The target was a DUF2493 domain-containing protein from Pseudomonadota.

Target sequence: MPVRIIVCGGRDYADRARVFEVLDKVHALRVIAEVIQGDAPGADSLAKEWAKARGIKHTDCPADLKSLGRRAGPVRNRYMLTLKPDGVVAFSGGRGTLDMCRAAQEAGVPVYRP

Starting nanobody sequence: QGQLVESGGGLVQPGGSLRLSCADAGSEFSDSIMAWYRQAPGKERELVARIDFLDGTKYADFVKGRFTISRDNAKSTLYLQMNSLKPEDTAMYYCARNGLFTNESDGYWGQGTRVTVSA

Co-folded model of the target and the binder:
């Protein structure tokens, strides 16, 4: 069955080759139908680049910083989980990535941390 | 039905080495996240090491540097090389597997293999 995945990680995550290697392997094991990401710099942008390069649907979920301030990231992370993803791929990151992983765990959505 | 079978435990003096093996009769070994856990008497089970399908490894803080997790997909076998063993490493050692994008192990822990480190 094809899977829909959230990809997250640090805003300063820059290892494009690693993102492509991981997502190519996941795609080979399970067909990825959609990449959901927060449209931030770093891991989110690299995952979007991967989806474009492979012809895979991507869904951008930016945080509403103007309306929500510091709560924007956590609110956006929980919104992404309402899209009913099959899993999360979490590259190295900070507090925002930790929040995404905690929210996924609370929602019963598996997290793979390469 | 496929099971995880641990072996290679035994009695060793402090500073010694052991190599644990885990044979997996199941068909999904190569696309699973595999792990070693341990449990000492009266203590909770704790993660020792894990390895993913890209051979990415993570170790518990207390064992990093002394233990090495690895696998051989052709033999469907997981390994734990344990060096510089200490009495604190005395425990039952278990292996487990999870499928990709699942929150569960395959639900069954075998008998484990006992490691005893004493003078």
């Amino acid at each position: 069955m094809p899977v829909r995945i959230i990809v997250c990680g640090g805003r300063d995550y820059a290892d494009r080759a690693r993102v492509f290697e991981v997502l190519d392997k996941v795609h080979a094991l399970r067909v990825i139908a959609e990449v959901i990401q927060g449209d931030a710099p770093g891991a989110d942008s690299l995952a979007k680049e991967w989806a474009k390069a492979r012809g895979i649907k991507h869904t951008d979920c930016p945080a509403d910083l103007k309306s929500l301030g510091r709560r924007a990231g956590p609110v956006r992370n929980r919104y992404m989980l309402t899209l009913k993803p099959d899993g999360v791929v979490a590259f190295s990151g900070g507090r925002g990535t930790l929040d995404m992983c905690r929210a996924a765990q609370e929602a019963g959505v598996p997290v793979y941390r390469p | 039905q496929g099971q995880l079978v641990e072996s290679g435990g035994g009695l060793v003096q402090p500073g010694g080495s052991l190599r644990l093996s885990c044979a997996d009769a199941g068909s999904e070994f190569s696309d699973s996240i595999m792990a070693w856990y341990r449990q000492a008497p009266g203590k909770e089970r704790e993660l020792v090491a894990r390895i993913d399908f890209l051979d990415g490894t993570k170790y518990a803080d207390f064992v990093k540097g002394r233990f090495t997790i690895s696998r051989d997909n052709a033999k469907s076998t997981l390994y734990l090389q344990m060096n510089s063993l200490k009495p604190e490493d005395t425990a039952m050692y278990y292996c487990a597997r999870n499928g990709l994008f699942t929150n569960e192990s395959d639900g069954y822990w075998g008998q484990g293999t006992r490691v005893t480190v004493s003078a």

Every structure and outcome here came from a prediction model and its scoring of the interface, and none was confirmed by experiment.

The first candidate put tyrosine in place of Phe101 and serine in place of Thr102, both in the binder's CDR3. The starting design had no reliable pose on the target, so none of its residues had assignable contacts. The candidate was inferior by the score and was not placed reliably either. One side chain had gained a hydroxyl and the other had lost a methyl, but no contacts were available to explain the result.

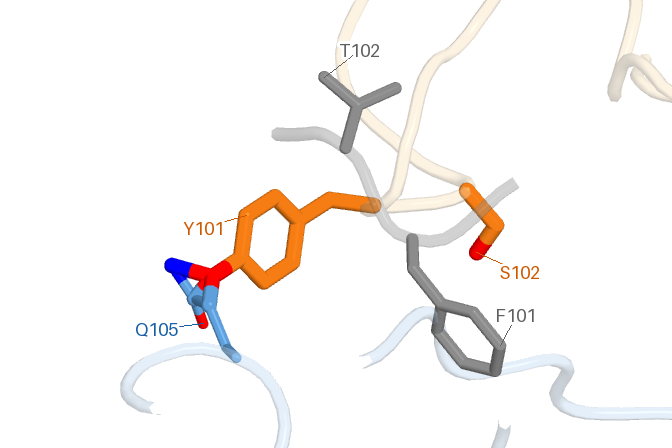
Tyrosine in place of Phe101 and serine in place of Thr102 are shown with target Gln105, the old binder laid onto the new pose, with old side chains gray, new ones orange and target residues blue. Each close-up shows one of several predicted models, with close polar atoms joined by dashes; the text goes by what most predictions agree on, which may be fewer bonds.

The second candidate, again built on the start, carried isoleucine in place of Phe53 in CDR2 and tryptophan in place of Phe101. It was inferior by the score. Removing one binder ring while enlarging another left the pose unresolved.

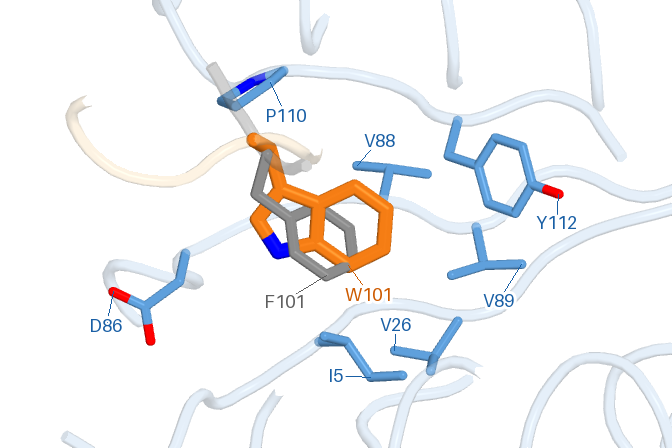
Tryptophan in place of Phe101 is shown among target residues including Ile5, Val26, Val89 and Tyr112.

Leucine in place of Phe53 was then paired with tyrosine in place of Phe101. By the score, this binder was inferior to the start. Its pose was uncertain, and the cost could have come from either the missing ring or the added hydroxyl.

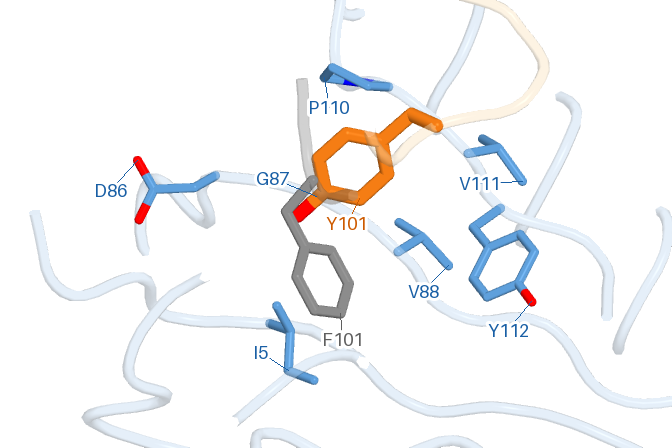
Tyrosine in place of Phe101 appears with target Ile5, Asp86, Pro110 and Tyr112, the old binder laid onto the new pose.

The fourth candidate had methionine in place of Phe101 and tryptophan in place of Asn103, and it proved inferior by the score. The changes effectively moved aromatic bulk two positions along the binder's CDR3, without yielding a dependable pose.

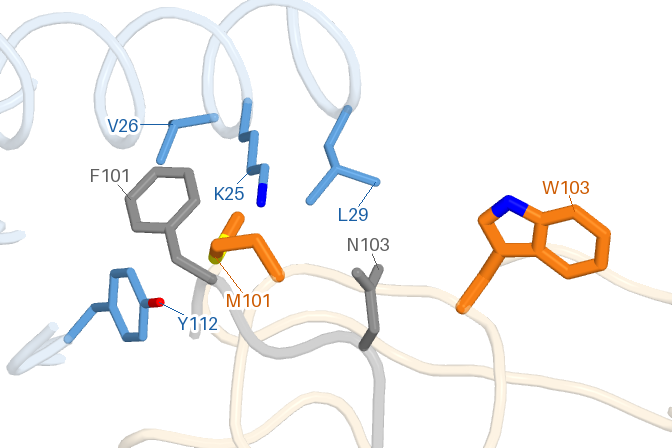
Methionine in place of Phe101 and tryptophan in place of Asn103 appear with target Lys25, Val26, Leu29 and Tyr112, the old binder laid onto the new pose.

Next the binder received tyrosine in place of Phe53 and alanine in place of Thr102. The result was inferior to the start by the score. CDR2 had gained a hydroxyl and CDR3 had lost one, but the placement was too doubtful to connect either to the target.

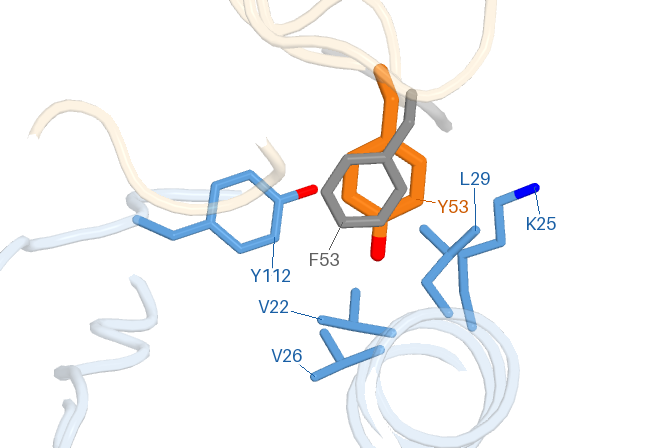
Tyrosine in place of Phe53 is drawn with target Val22, Lys25, Val26, Leu29 and Tyr112.

The sixth candidate changed two binder leucines, with asparagine in place of Leu54 in CDR2 and glycine in place of Leu100 in CDR3. It was inferior by the score and had no settled pose. Both changes removed hydrophobic surface, a plausible cost that could be inferred only from their chemistry.

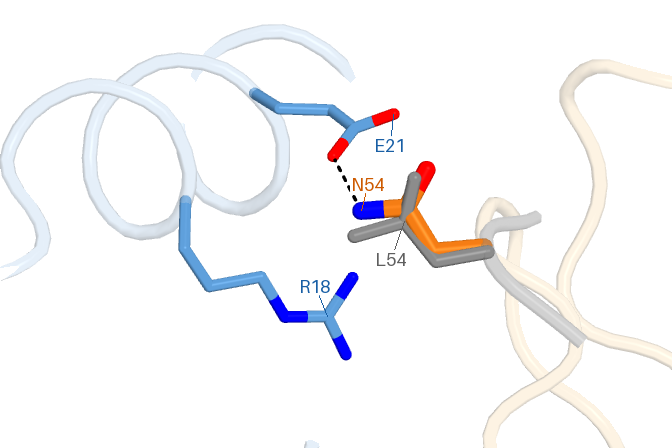
Asparagine in place of Leu54 is shown with target Arg18 and Glu21, the old binder laid onto the new pose.

Phenylalanine in place of Leu100 and leucine in place of Thr102 made up the seventh candidate. The score ranked it inferior to the start. Extra hydrophobic bulk at these CDR3 positions was not enough to give the binder a definite position.

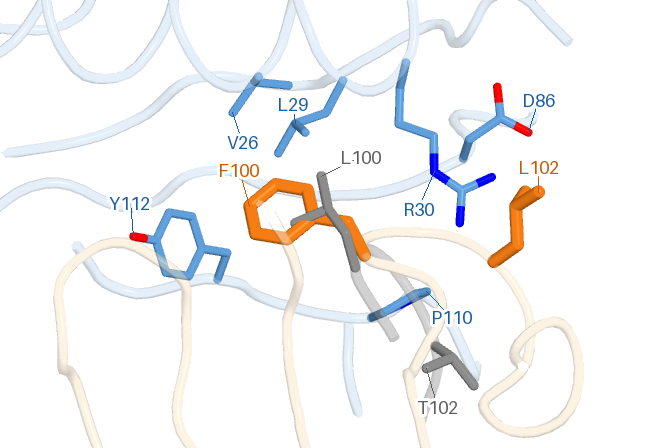
Phenylalanine in place of Leu100 and leucine in place of Thr102 appear with target Val26, Leu29, Arg30 and Pro110.

The eighth candidate combined threonine in place of Asp52, in the binder's CDR2, with tyrosine in place of Leu100. It came out inferior by the score. With the pose still in doubt, no contact showed whether the lost charge or the larger side chain mattered.

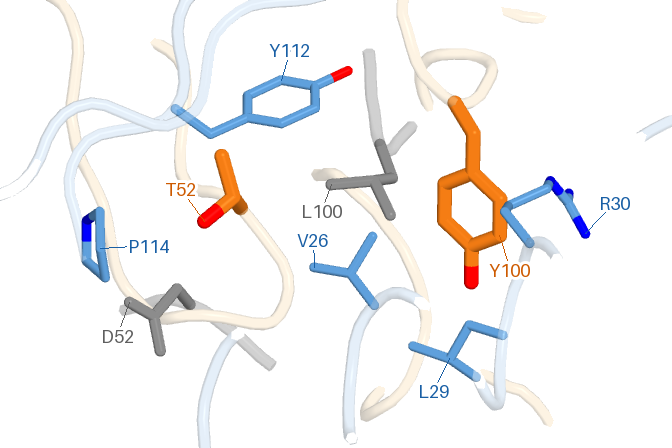
Tyrosine in place of Leu100 and threonine in place of Asp52 are drawn with target Val26, Leu29, Arg30 and Tyr112.

In the ninth candidate, the binder had tyrosine in place of both Asp31, in CDR1, and Phe53. This was inferior by the score, and its uncertain pose offered no explanation. The start remained the best design so far.

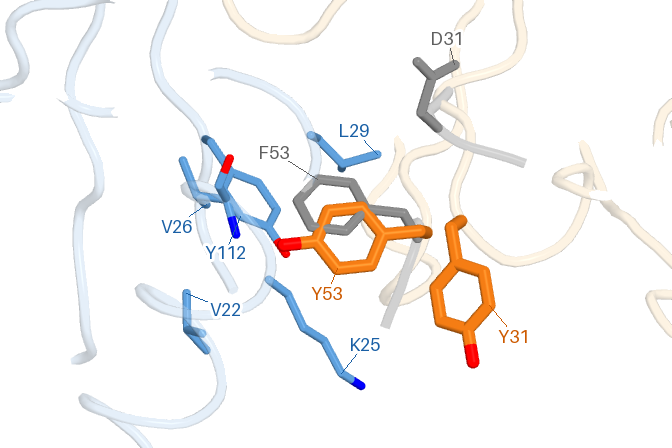
Tyrosines in place of Phe53 and Asp31 are shown with target Val22, Lys25, Leu29 and Tyr112.

Valine in place of Leu100 came with methionine in place of Phe101 in the tenth candidate. By the score it was inferior. Shortening one hydrophobic side chain and exchanging its neighbor's ring for a flexible chain produced no trustworthy placement of the binder.

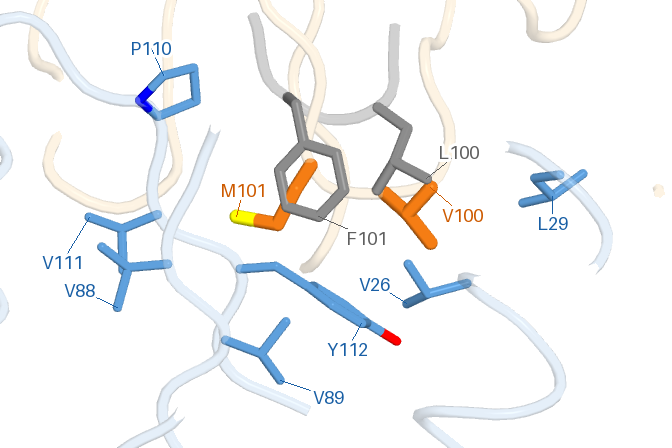
Methionine in place of Phe101 and valine in place of Leu100 appear with target Val26, Leu29, Val89 and Tyr112.

The eleventh candidate put serine in place of Asp31 in CDR1 and threonine in place of Gly56 in CDR2, two binder residues with no assignable contacts in the start. It was far superior by the score and became the best design so far, with both changes carried forward. The binder now had a confident pose, in which Ser31 rested against target Leu29 and Thr56 formed a hydrogen bond to target Arg18, both in a helical part of the target. Threonine offers a hydroxyl that glycine lacks and restricts the backbone, so it may have both anchored and steadied CDR2. A neutral serine may also have suited the nonpolar target leucine better than a carboxylate did. Because the changes came together, neither could take the credit alone.

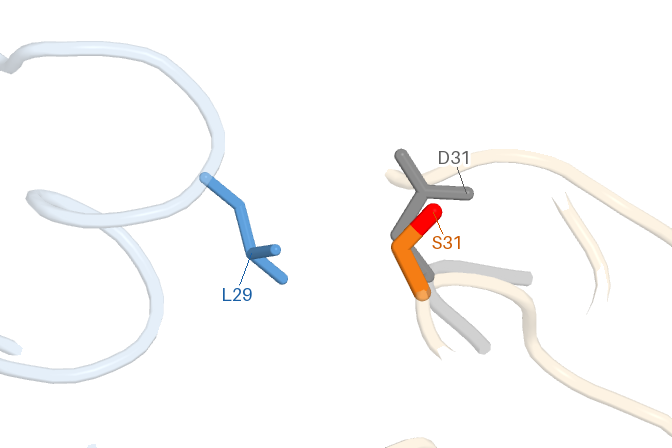
Serine in place of Asp31 is shown with target Leu29.

The twelfth candidate had threonine in place of Ser31, which lay against target Leu29, and asparagine in place of Ser32, which had no consistent partner on the target. It was far inferior to the best design so far by the score, and the pose became unreliable. Both new side chains were larger, so this stretch of CDR1 may have had little spare room, although no contacts confirmed that.

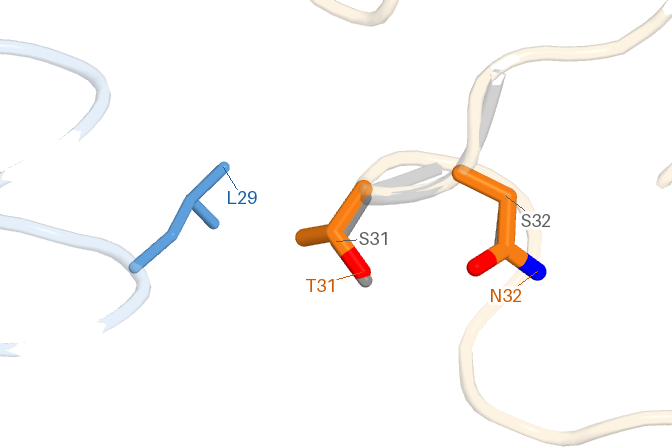
Threonine in place of Ser31 and asparagine in place of Ser32 appear with target Leu29, the variant laid onto the earlier design's pose.

Leucine in place of Ile33 and tyrosine in place of Phe101 followed. Binder Ile33, in CDR1, had leaned on target Tyr112. Binder Phe101 had occupied a largely nonpolar site formed by the target's strand residues Ile5, Gly87 and Val89, its helix residue Val26 and its loop residue Pro110. The candidate was far inferior by the score and could not be placed with confidence. Burying a tyrosine hydroxyl without a hydrogen-bond partner is costly, which may have been the problem here. Leucine's different branching could also have spoiled the fit against target Tyr112.

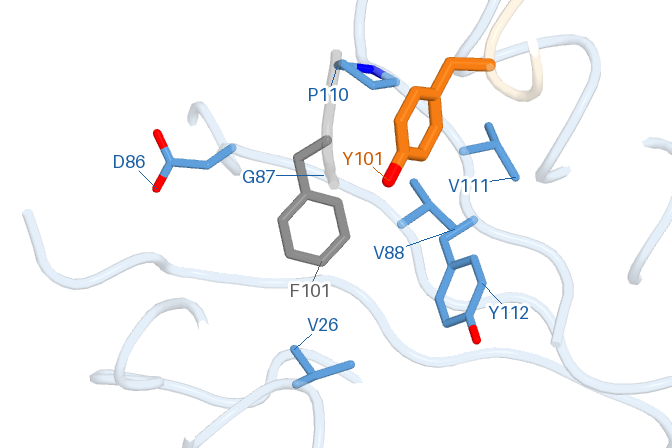
Tyrosine in place of Phe101 is drawn with target Val26, Gly87, Pro110 and Tyr112, the variant laid onto the earlier design's pose.

The fourteenth candidate put aspartate in place of Ser31 and glycine in place of Asn103. The serine had touched target Leu29, while the asparagine had hydrogen-bonded to the backbone of target Gly108 and lain against target Pro110. The candidate was inferior by the score, though it kept a defined pose. Binder Asp31 still met target Leu29, but the glycine lost the hydrogen bond and only grazed target Pro110. Binder Phe101 also lost contact with target Val26, which suggested that removing the nearby side chain had loosened CDR3. Since a pose survived with aspartate restored, that residue alone probably did not account for the start's uncertain placement.

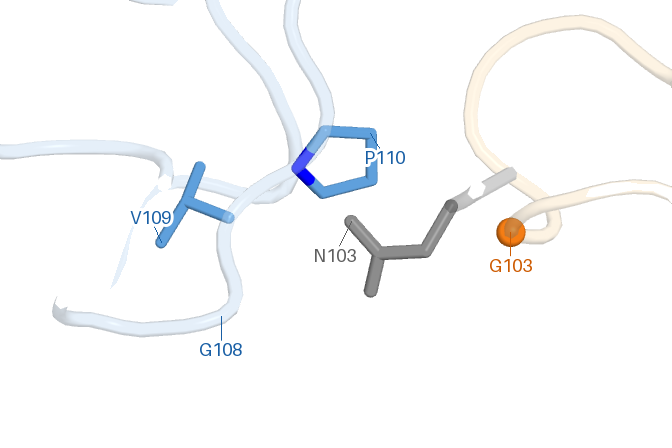
Glycine in place of Asn103 is shown with target Gly108, Val109 and Pro110.

The next changes were methionine in place of Phe53 and aspartate in place of Leu54. The binder's phenylalanine had contacted target Lys25, Leu29 and Tyr112, and its leucine had contacted target Val22 and Lys25. By the score the candidate was far inferior, and no dependable pose remained. Although aspartate could in principle pair with lysine, the result suggested that this helix face favored hydrophobic cover, perhaps along the lysine's carbon chain. Methionine may also have been a poor substitute for a broad, rigid ring.

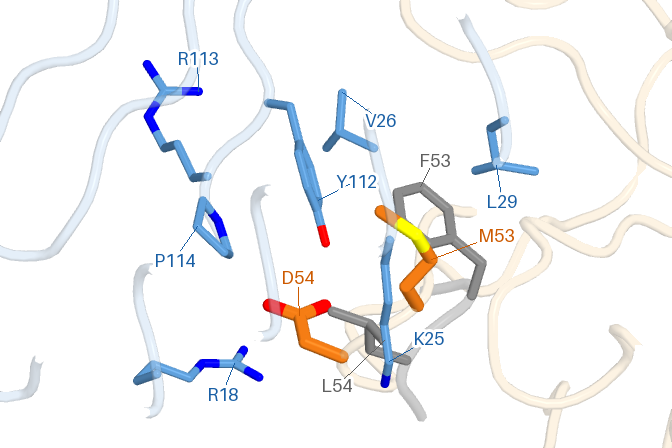
Methionine in place of Phe53 and aspartate in place of Leu54 appear with target residues including Arg18, Lys25, Leu29 and Tyr112.

The sixteenth candidate carried valine in place of Thr56, the hydrogen-bond partner of target Arg18, and glutamate in place of Thr102, which only brushed target Pro110. It was far inferior by the score, with an unresolved pose. Valine has nearly the shape of threonine but no hydroxyl, so losing that bond was one likely cause. The glutamate, which put a charge beside the hydrophobic residues of the binder's CDR3, was another.

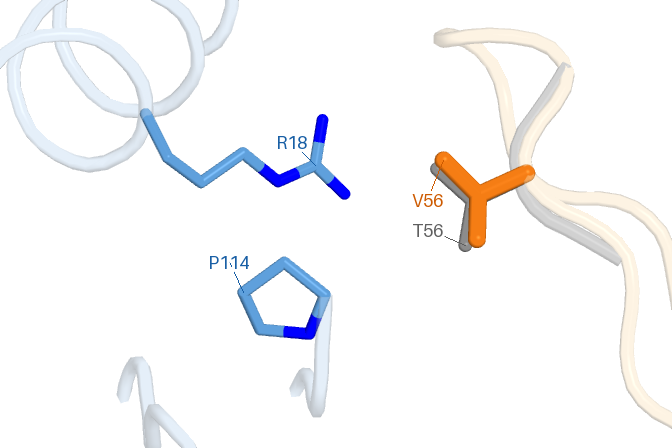
Valine in place of Thr56 is drawn with target Arg18 and Pro114, the variant laid onto the earlier design's pose.

The seventeenth candidate had glycine in place of Asp55 in CDR2 and phenylalanine in place of Asn103. The aspartate had made no lasting contact, whereas the asparagine had bonded to the backbone of target Gly108 and touched target Pro110. Superior by the score, this became the best design so far, and both changes were kept. Binder Phe103 lay across target Gly108, Val109 and Pro110, while binder Gly55 still had no regular partner. Elsewhere, binder Phe101 gained contact with target Tyr112, binder Ser31 left target Leu29, and the backbone of binder Leu100 lost a hydrogen bond to target Arg30. Broader nonpolar packing on the target loop may have outweighed these losses, which would also fit the earlier decline with glycine at position 103. The change at position 55 might have helped too, by removing a charge or easing the CDR2 turn.

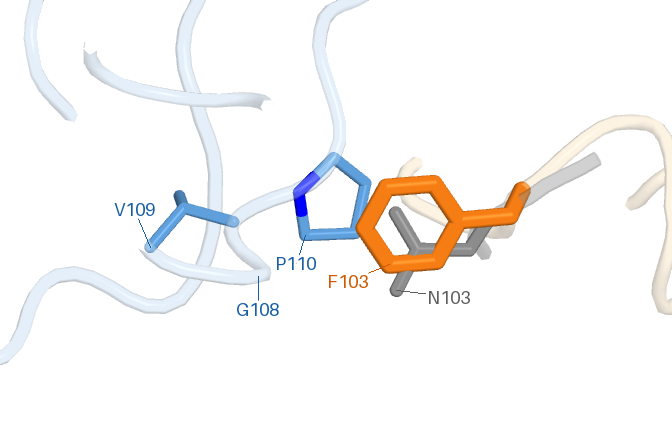
Phenylalanine in place of Asn103 is shown with target Gly108, Val109 and Pro110.

Tryptophan in place of Ile33 was then combined with isoleucine in place of Arg50. Binder Ile33 had sat against target Tyr112, and binder Arg50, in CDR2, had hydrogen-bonded to the backbone of target Arg113. The score ranked this candidate far inferior, and its placement was uncertain. An isoleucine side chain cannot donate that bond, and tryptophan may have been too bulky beside the target tyrosine, so either change could have been responsible.

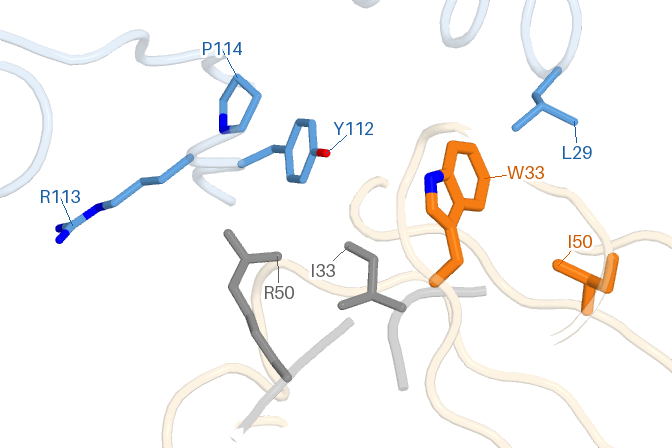
Tryptophan in place of Ile33 and isoleucine in place of Arg50 appear with target Leu29, Tyr112, Arg113 and Pro114.

The nineteenth candidate put tyrosine in place of both Phe101 and Phe103. The first of these binder rings had contacted target Ile5, Val26, Gly87, Val89, Pro110 and Tyr112, and the second had covered target Gly108 through Pro110. The candidate was far inferior by the score and had no reliable pose. Only two hydroxyls had been added, suggesting that at least one site could not accommodate the extra polarity or length. The earlier tyrosines at binder position 101 cast suspicion there, though none had been tested alone.

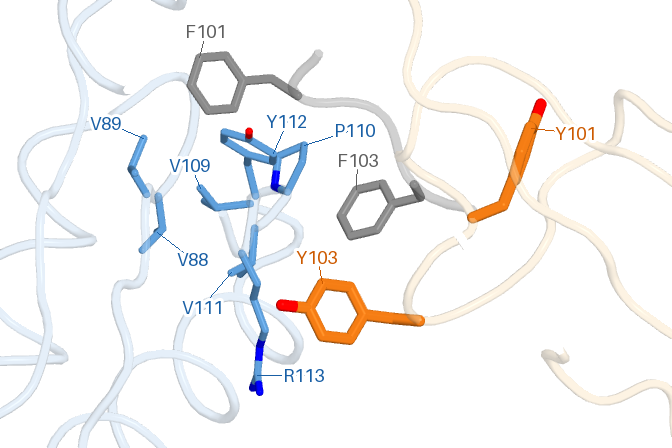
Tyrosines in place of Phe101 and Phe103 are drawn with target Val89, Val109, Pro110 and Tyr112, the variant laid onto the earlier design's pose.

The best design overall was the seventeenth candidate, which was far superior to the start by the score and had a confidently predicted interface. It carried serine in place of Asp31, glycine in place of Asp55, threonine in place of Gly56 and phenylalanine in place of Asn103.

Final sequence: QGQLVESGGGLVQPGGSLRLSCADAGSEFSSSIMAWYRQAPGKERELVARIDFLGTTKYADFVKGRFTISRDNAKSTLYLQMNSLKPEDTAMYYCARNGLFTFESDGYWGQGTRVTVSA

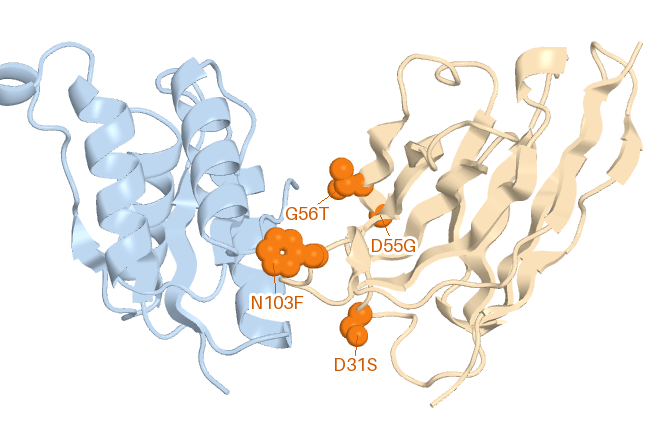
The whole final complex is shown with the target pale blue, the binder pale orange and the side chains that differ from the start as orange spheres.

The predictions favored a hydrophobic center built from closely fitting side chains. Binder Phe101 reached between the target's strands, helix and C-terminal loop, and binder Phe103 extended that packing over target Gly108 through Pro110. Binder Phe53, Leu54 and Leu100 together covered the target helix at Glu21, Val22, Lys25, Val26 and Leu29. Target Tyr112 was a shared partner for all three binder loops, touched by Ile33, Asp52, Phe53, Leu100 and Phe101.

Around that center, the favored design used polar side chains able to form hydrogen bonds. Binder Thr56 bonded to target Arg18 and binder Asp52 to target Tyr112. The long, basic binder residues Arg50 and Lys58 reached the backbone of target Arg113, and the lysine also reached that of target Pro114. Small residues at binder positions 31, 32 and 55 were compatible with this arrangement without making steady contacts.

Since every candidate paired two changes, the preferences at single positions remained inferences. Within that limit, the predictions favored plain phenylalanine rings at binder positions 53, 101 and 103, leucine at 54 and 100, isoleucine at 33, arginine at 50 and threonine at 56 and 102. They argued against tyrosine, tryptophan or methionine at 101, polar residues at 54, glycine at 103, extra bulk in CDR1, and giving up the hydrogen bonds to target Arg18 and Arg113.